# Shaping a nanobody against the chaperone FliS

The surface this nanobody covers lies mostly on helices near the N-terminus of FliS, a flagellar secretion chaperone from Bacillaceae. Part of it is oily, with leucines and aromatic rings exposed, and part is lined with glutamates.

Target sequence: MDFLTEEWIYQKNSQQLTALLYEGLMECLEEAIAAMKQKDHWKANKQLQKGNDILRRLGAGLRYDAGIIAHQLDALYNYMAERLIEANMKKDVTVAQEVLQLTTTIATAWNEALQNRALSAQASPKQKAAAYEQFITYGE

Starting nanobody: QVQLQESGGGLVQAGGSLRLSCAASGNISSRSAMGWYRQAPGKEREFVAGIVTGFTNYADSVKGRFTISRDNAKNTVYLQMNSLKPEDTAVYYCAASRLFDSAPYWGQGTQVTVSS

Backbone model:
């Protein structure tokens, strides 16, 4: 289990690790929402705390010398973390769903940029700009 | 909680093929990491292949011969095993784990026997 997760993390670069962190955040938010709907407050608390830990890891990986995109992501991650604290305190499904939607939006854009980086010869100028921003934001 | 049910094992001659399946039920999402481990008699359990989203990984000993894939609609992971060797004889276990979590779920295992 740690072995399976270690195999994945050990072989990933920073951009792929970021994609896995977004995936893990969406997973724990979905679990937390299901737990809150079932009134399982212990499980909801654990999953929302895991979500905050993932947001902290995403923020810690940012390269602030990469410019305004890194600062914008940092602000967004901090906003999401505050919203998860509120969702946990109030057991508020709607607030948790808001963070899940934000994460999904970010993750979708991130994964498109990863694909465009792999296909850089065919990418549009907009796609190349997105892939470059992804590369400089997390440094690899 | 989560139950993993393997199928598709059996006896096959060297050079043959088998396709293993593992159906996941219970409270586990399609975002979870899923994979295959194997344990030969007298050996420790070893990693074979894993899949999370579109990312795959393989042990060096099976690269190019085994292919992992996932059907999210059925919540099922597959291991296509080609060019089988007697050294591939083992009990094959399906495993699933939530991302960045320390507690995996294991299937019961399915026997694969490759005769020479």
């Amino acid at each position: 289990m740690d072995f399976l997760t270690e195999e994945w993390i050990y072989q990933k670069n920073s951009q792929q690790l970021t994609a896995l962190l977004y995936e893990g955040l969406m997973e724990c938010l979905e679990e937390a929402i299901a737990a809150m709907k079932q009134k399982d407050h212990w499980k909801a608390n654990k999953q929302l705390q895991k979500g905050n830990d993932i947001l902290r890891r995403l923020g810690a990986g940012l390269r602030y010398d990469a410019g305004i995109i890194a600062h914008q992501l940092d602000a967004l991650y901090n906003y999401m973390a505050e919203r998860l604290i509120e969702a946990n305190m109030k057991k508020d499904v709607t607030v948790a769903q808001e963070v899940l939607q934000l994460t999904t939006t970010i993750a979708t854009a991130w994964n498109e940029a990863l694909q465009n980086r792999a296909l850089s010869a065919q990418a549009s100028p907009k796609q190349k700009a997105a892939a470059y921003e992804q590369f400089i934001t997390y440094g690899e | 909680q989560v139950q993993l049910q393997e199928s598709g094992g059996g006896l096959v001659q060297a050079g043959g093929s088998l396709r293993l399946s593992c159906a996941a039920s219970g409270n586990i999402s399609s975002r979870s990491a899923m994979g295959w481990y194997r344990q030969a008699p007298g050996k420790e359990r070893e990693f074979v292949a894993g899949i999370v989203t579109g990312f795959t990984n393989y042990a060096d000993s099976v690269k190019g011969r085994f292919t992992i894939s996932r059907d999210n609609a059925k919540n099922t992971v597959y291991l296509q095993m080609n060019s089988l060797k007697p050294e591939d004889t083992a009990v094959y276990y399906c495993a699933a784990s939530r991302l960045f979590d320390s507690a995996p779920y294991w299937g019961q295992g399915t026997q694969v026997t490759v005769s020479s």

Residues are numbered sequentially along each chain, not by an antibody scheme. All structures and outcomes here are computational predictions, untested by experiment. Each mutant carries two substitutions in the nanobody and is compared with the working design, the best one up to that point.

## D101Q and A103R

In CDR3, Asp101 only grazes the target's Asp2, Thr5 and Lys50, and Ala103 has no lasting contact. The mutant is far inferior by the score and cannot be placed reliably on FliS. Such light contacts do not explain so large a loss.

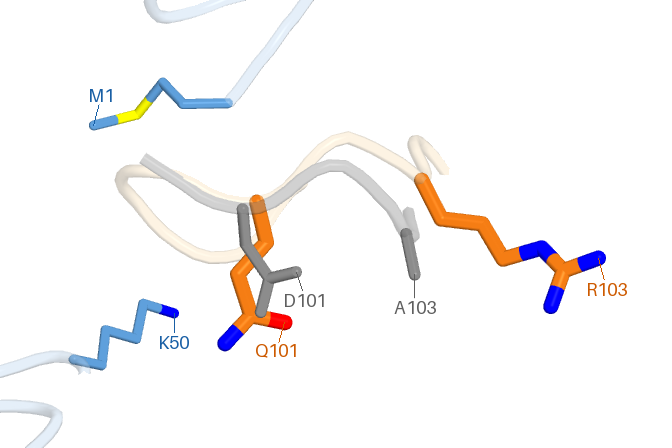
D101Q and A103R near the target's Met1 and Lys50, with old side chains in gray, new ones in orange and target residues in blue. These views use one predicted model apiece and draw its polar contacts as dashes; the text counts only contacts that most of the models share.

## T53S and G54S

Thr53 in CDR2 rests against the target's Glu23, while Gly54 makes no regular contact. By the score this pair is superior, and it becomes the working design. Ser53 still meets Glu23 and Ser54 stays clear of the target. With no new contact to credit, the gain may lie in the loop's shape.

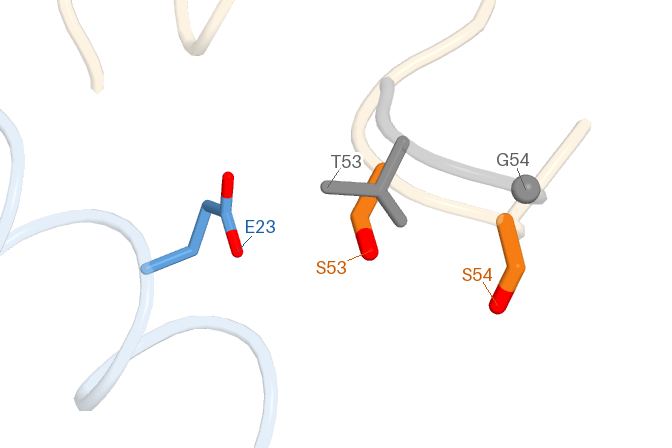
T53S and G54S beside the target's Glu23.

## S32N and P104A

Ser32 in CDR1 hydrogen-bonds to the target's Glu27 through both backbone and side chain. Pro104 in CDR3 brushes the target's Met1. The result is far inferior, with no dependable binding mode. Asparagine may be too long to reproduce serine's bonds, though losing the proline could also loosen CDR3.

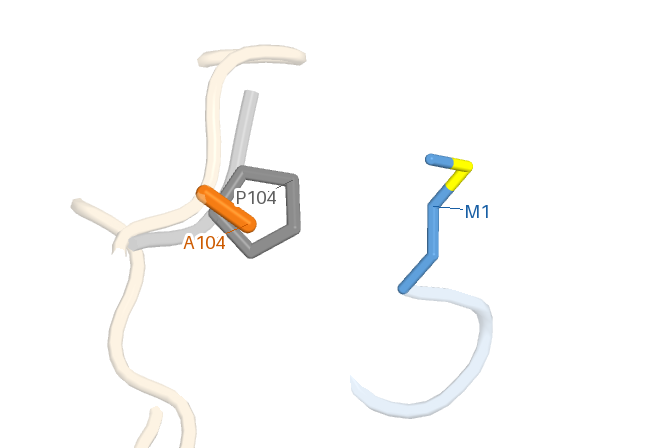
P104A, superimposed on the working design, near the target's Met1.

## S32E and A96M

Here an acid replaces Ser32, the partner of the target's Glu27, and methionine replaces Ala96, which sits off the interface in CDR3. The score marks this mutant as inferior. Glu32 puts a negative charge beside Glu27 in place of the hydrogen bonds, which probably repels it. Met96 finds no partner, and the nanobody's Phe100 loses the target's Leu17 and Arg57.

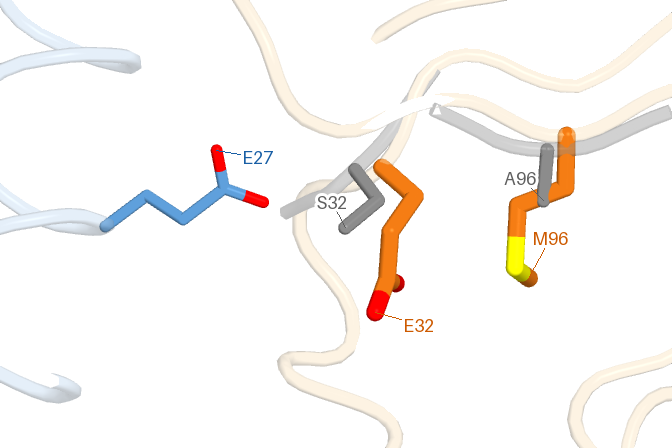
S32E and A96M with the target's Glu27.

## N27S and R31Y

In CDR1, Asn27 just reaches the target's Lys43. Arg31 lies across the target's Glu23, Met26, Glu27 and Glu30, forming salt bridges with Glu23 and Glu30. This combination proves far inferior, and its position on FliS is uncertain. Tyrosine cannot form salt bridges, which makes R31Y the likelier cause.

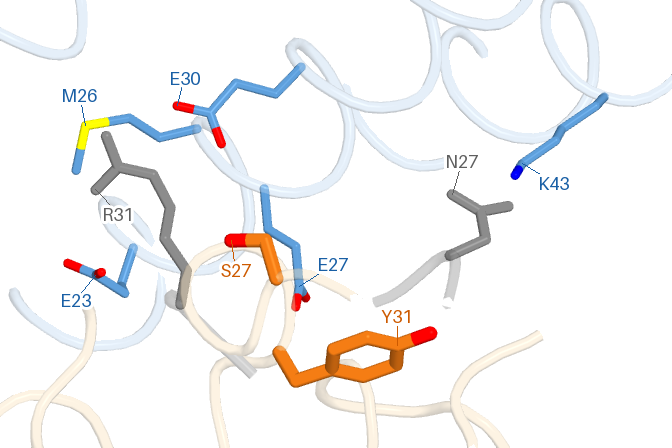
R31Y and N27S, superimposed on the working design, with the target's Glu23, Met26, Glu27, Glu30 and Lys43.

## M34Y and A103D

Met34 in CDR1 lightly touches the target's Phe3, and Ala103 in CDR3 has no consistent partner. The mutant is superior by the score, so both substitutions join the working design. Tyr34 only skims the target's Leu4, and Asp103 stays out of contact. Elsewhere, the nanobody's Tyr37 gains Leu4 and its Phe100 gains the target's Thr5. This suggests a snugger seat on the N-terminal helix, though neither substitution can be credited alone.

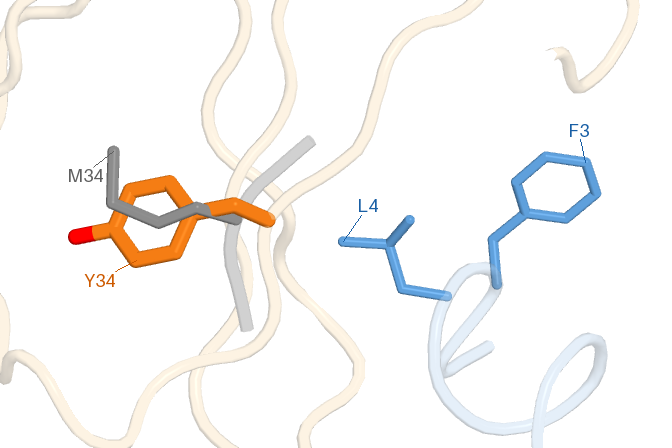
M34Y near the target's Phe3 and Leu4.

## F55V and S97I

Phe55 in CDR2 nestles among the target's Trp8, Lys12, Gln16, Ala19 and Leu20. Ser97 in CDR3 grazes the target's Asp2. The pair comes out far inferior. The nanobody shifts, leaving Val55 against the target's Asn111 and Leu114 and Ile97 without a steady partner, while its Ser32 loses both bonds to the target's Glu27. Valine is probably too small to fill the ring's place, but Ile97 may also drive the movement.

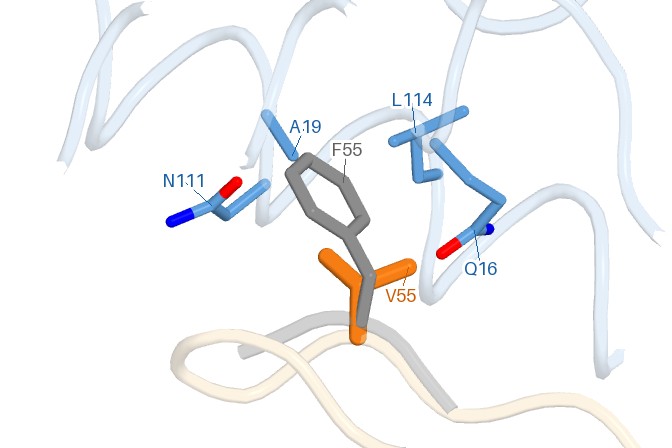
F55V, with the two binders superimposed, and the target's Gln16, Ala19, Asn111 and Leu114.

## Y34M and R98E

Tyr34, at the edge of the target's Leu4, reverts to methionine. Arg98 in CDR3 lies along the target's Glu27 and Glu31, salt-bridging the latter, with the target's positive Lys43 nearby. By the score the mutant is far inferior, and no convincing complex emerges. Earlier designs docked with Met34, so the charge reversal is the main suspect: it sets an acid against two glutamates.

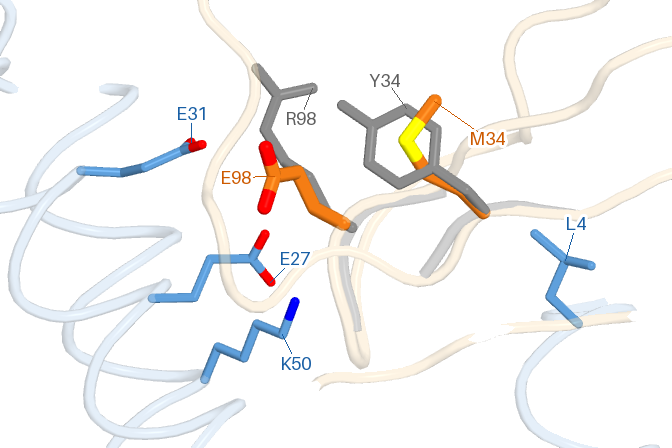
R98E and Y34M, superimposed on the working design, with the target's Leu4, Glu27, Glu31 and Lys50.

## S53E and F100L

Ser53 sits against the target's Glu23. Phe100 in CDR3 fits among the target's Thr5, Leu20, Leu21, Gly24 and Arg57. A far inferior mutant results. It docks differently, with Glu53 on the target's Thr105 and Leu100 among its Gln15, Trp110, Ala113, Leu114 and Arg117. Repulsion from Glu23 and the loss of a broad ring could each destabilize the original arrangement.

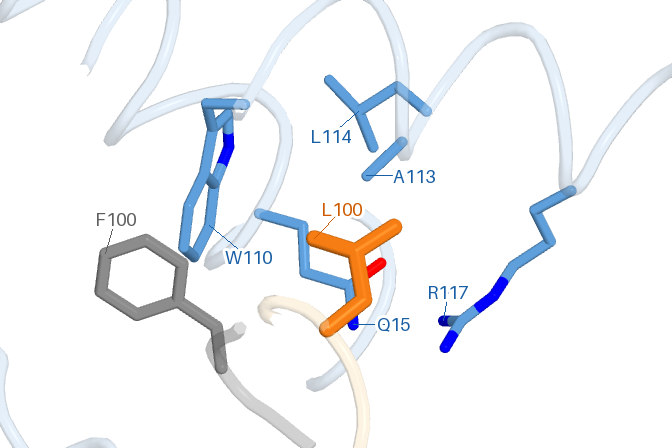
F100L, with the two binders superimposed, and the target's Gln15, Trp110, Ala113, Leu114 and Arg117.

## N27T and Y34I

Both CDR1 residues are peripheral, Asn27 near the target's Lys43 and Tyr34 near its Leu4. The score rates the mutant inferior. Thr27 has no stable contact, while Ile34 still brushes Leu4. These small differences say little about the cause, though tyrosine may support the loop better than isoleucine.

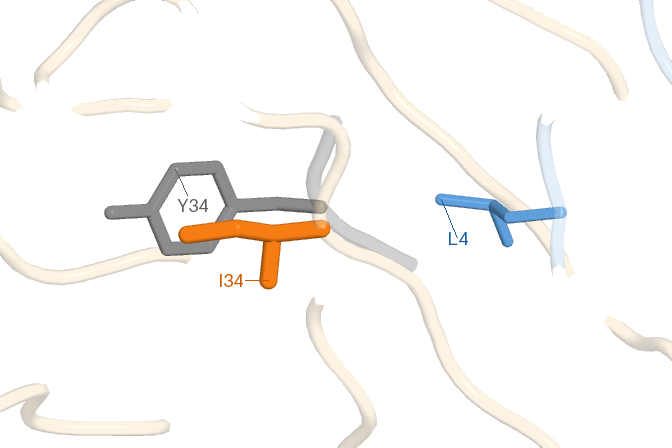
Y34I beside the target's Leu4.

## R31K and V52Q

Arg31 bridges the target's Glu23 and Glu30, and Val52 in CDR2 leans on the target's Trp8 and Leu20. Together these substitutions are far inferior, leaving the docking unresolved. Lysine keeps the charge but lacks arginine's broad hydrogen-bonding head, and glutamine brings a polar amide into an oily patch. Either could be responsible.

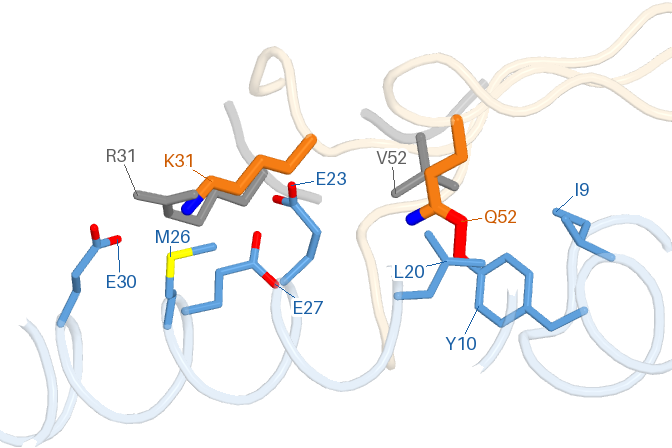
R31K and V52Q with the target's Ile9, Tyr10, Leu20, Glu23, Met26, Glu27 and Glu30.

## R31P and G35R

Proline replaces Arg31, the partner of the target's Glu23 and Glu30, and arginine replaces Gly35, which lies just within reach of the target's Leu4. The outcome is far inferior by the score, with no trustworthy placement. Proline removes the salt bridges and constrains CDR1, while a bulky charge probably fits poorly beside Leu4.

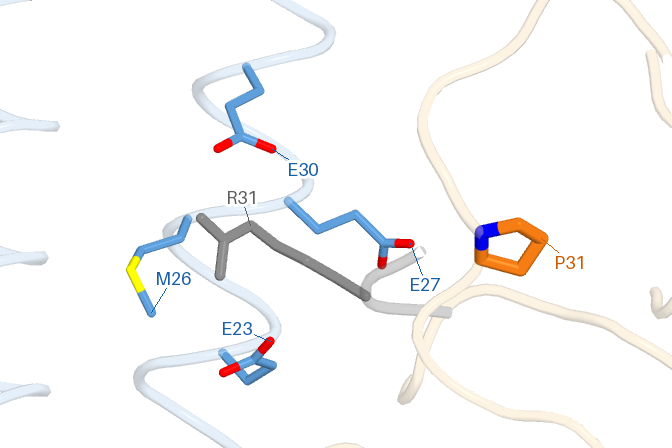
R31P, superimposed on the working design, with the target's Glu23, Met26, Glu27 and Glu30.

## F55I and T56L

Phe55 spans the target's Trp8, Lys12, Gln16, Ala19 and Leu20, and its neighbor Thr56 skims Trp8 and Lys12. This mutant is inferior to the working design. Ile55 retains Lys12, Gln16 and Leu20 but loses Trp8 and Ala19, and Leu56 only grazes Lys12. The nanobody's Ala95 and Ser97 pick up the target's Phe3, apparently too little to make up for the ring.

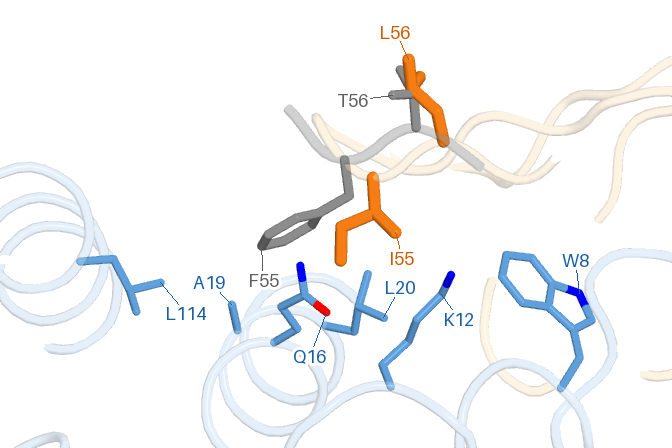
F55I and T56L with the target's Trp8, Lys12, Gln16, Ala19, Leu20 and Leu114.

## S29G and S97I

Ser29 in CDR1 rests on the target's Glu27, and Ser97 has a faint contact with the target's Asp2. The score is essentially unchanged, and the working design stays as it is.

Gly29 has little hold on Glu27, while Ile97 settles against the target's Met1 and Leu4. The nanobody shifts: its Ala33 trades Leu4 for the target's Trp8 and Ile9, and its Tyr37 hydrogen-bonds to Trp8. Its Arg31 no longer lies against the target's Glu23, and its Ser32 loses the backbone bond to Glu27. Gains and losses seem to cancel. Since Ile97 is tolerated here, F55V looks the likelier problem in their earlier pairing.

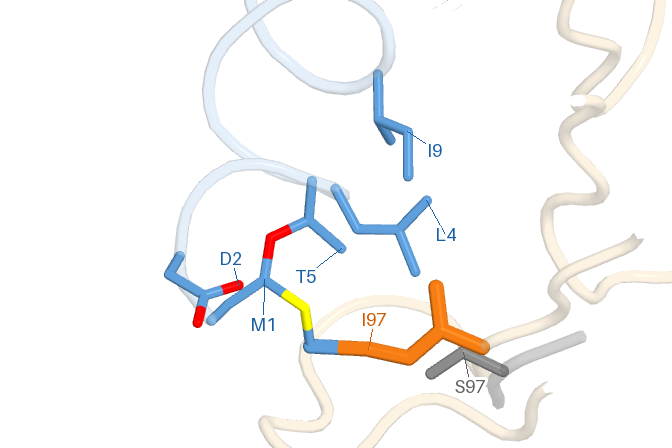
S97I with the target's Met1, Asp2, Leu4, Thr5 and Ile9.

## R31Q and S32G

These CDR1 neighbors share the target's acidic stripe, Arg31 pairing with Glu23 and Glu30 and Ser32 with Glu27. Replacing both is far inferior by the score, and no clear binding mode remains. Losing the charge and the hydroxyl together probably strips away much of the loop's polar grip.

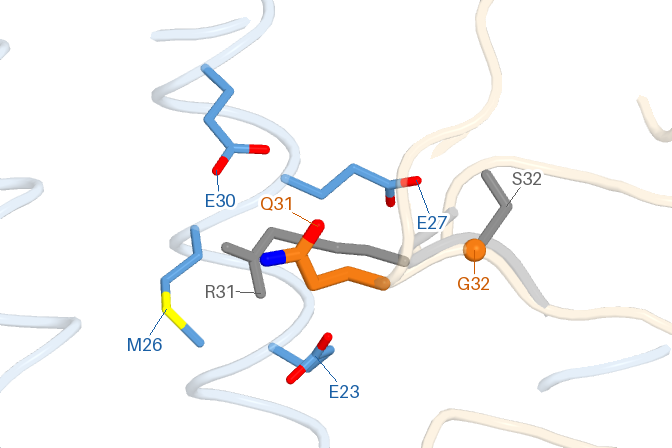
R31Q and S32G, superimposed on the working design, with the target's Glu23, Met26, Glu27 and Glu30.

## R98H and L99S

Arg98 forms a salt bridge with the target's Glu31. Leu99 covers the target's Glu23 and Gly24, and its backbone hydrogen-bonds to the target's Glu27 and Lys50. The mutant ranks as far inferior and has no well-defined position on FliS. Histidine is shorter and mostly neutral, so it probably misses Glu31, while serine would leave leucine's space unfilled.

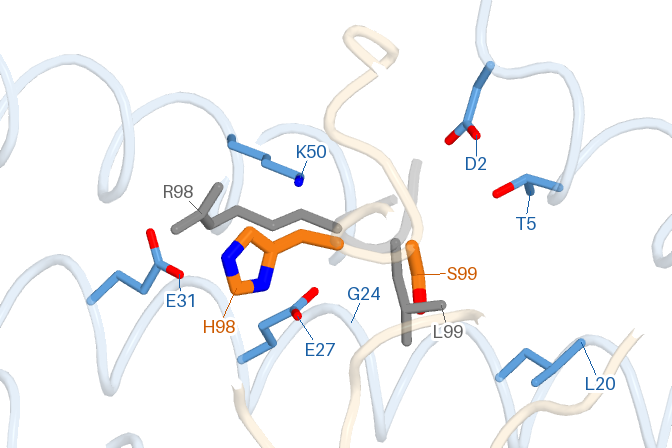
L99S and R98H, superimposed on the working design, with target residues including Gly24, Glu27, Glu31 and Lys50.

## G50L and F55G

In CDR2, Gly50 lies just beside the target's Trp8, and Phe55 covers the patch from Trp8 to Leu20. By the score this pair is far inferior, and the model cannot settle on a complex. Glycine removes the ring altogether, and leucine may crowd Trp8.

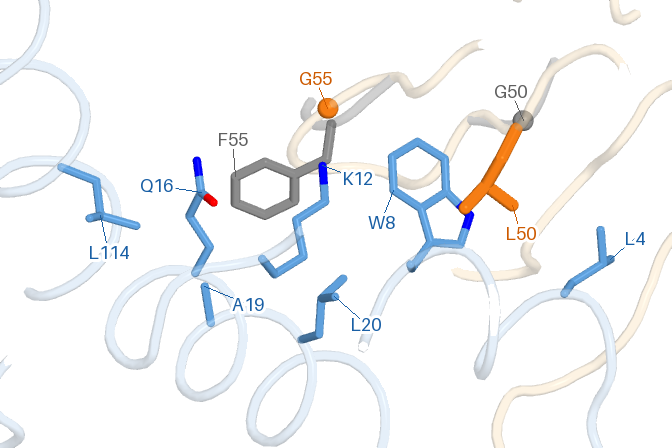
F55G and G50L, superimposed on the working design, with target residues including Trp8, Lys12, Gln16, Ala19 and Leu20.

## The final design

The best design carries T53S, G54S, M34Y and A103D. It is far superior to the starting nanobody by the score, although its predicted interface is only moderately confident.

Final nanobody: QVQLQESGGGLVQAGGSLRLSCAASGNISSRSAYGWYRQAPGKEREFVAGIVSSFTNYADSVKGRFTISRDNAKNTVYLQMNSLKPEDTAVYYCAASRLFDSDPYWGQGTQVTVSS

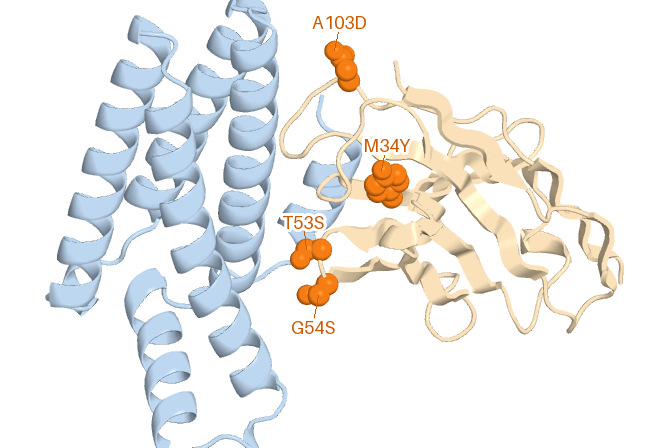
The final complex, with FliS in pale blue, the nanobody in pale orange and side chains that differ from the start as orange spheres.

## What FliS wants from a binder

Along the target's stripe of Glu23, Glu27, Glu30 and Glu31, the predictions favor arginines at nanobody positions 31 and 98, a small hydrogen-bonding serine at 32, and Leu99 with its backbone bonded to Glu27. Mutants that bring an acid to this stripe, at 32, 53 or 98, are all inferior.

On the oily surface around the target's Trp8, Leu20 and Leu21, they favor the nanobody's Phe55 and Phe100, backed by Val52. Its Ala33 and Tyr37 cover the target's Leu4, and Tyr37 also meets Phe3. Smaller side chains in place of either phenylalanine, or bulky ones in place of the nanobody's Gly35 and Gly50, appear best avoided.

Because substitutions come in pairs, these single-position preferences remain inferences. The predicted gains come from leaving the main contacts intact and adjusting their surroundings, with Ser53, Ser54, Tyr34 and Asp103.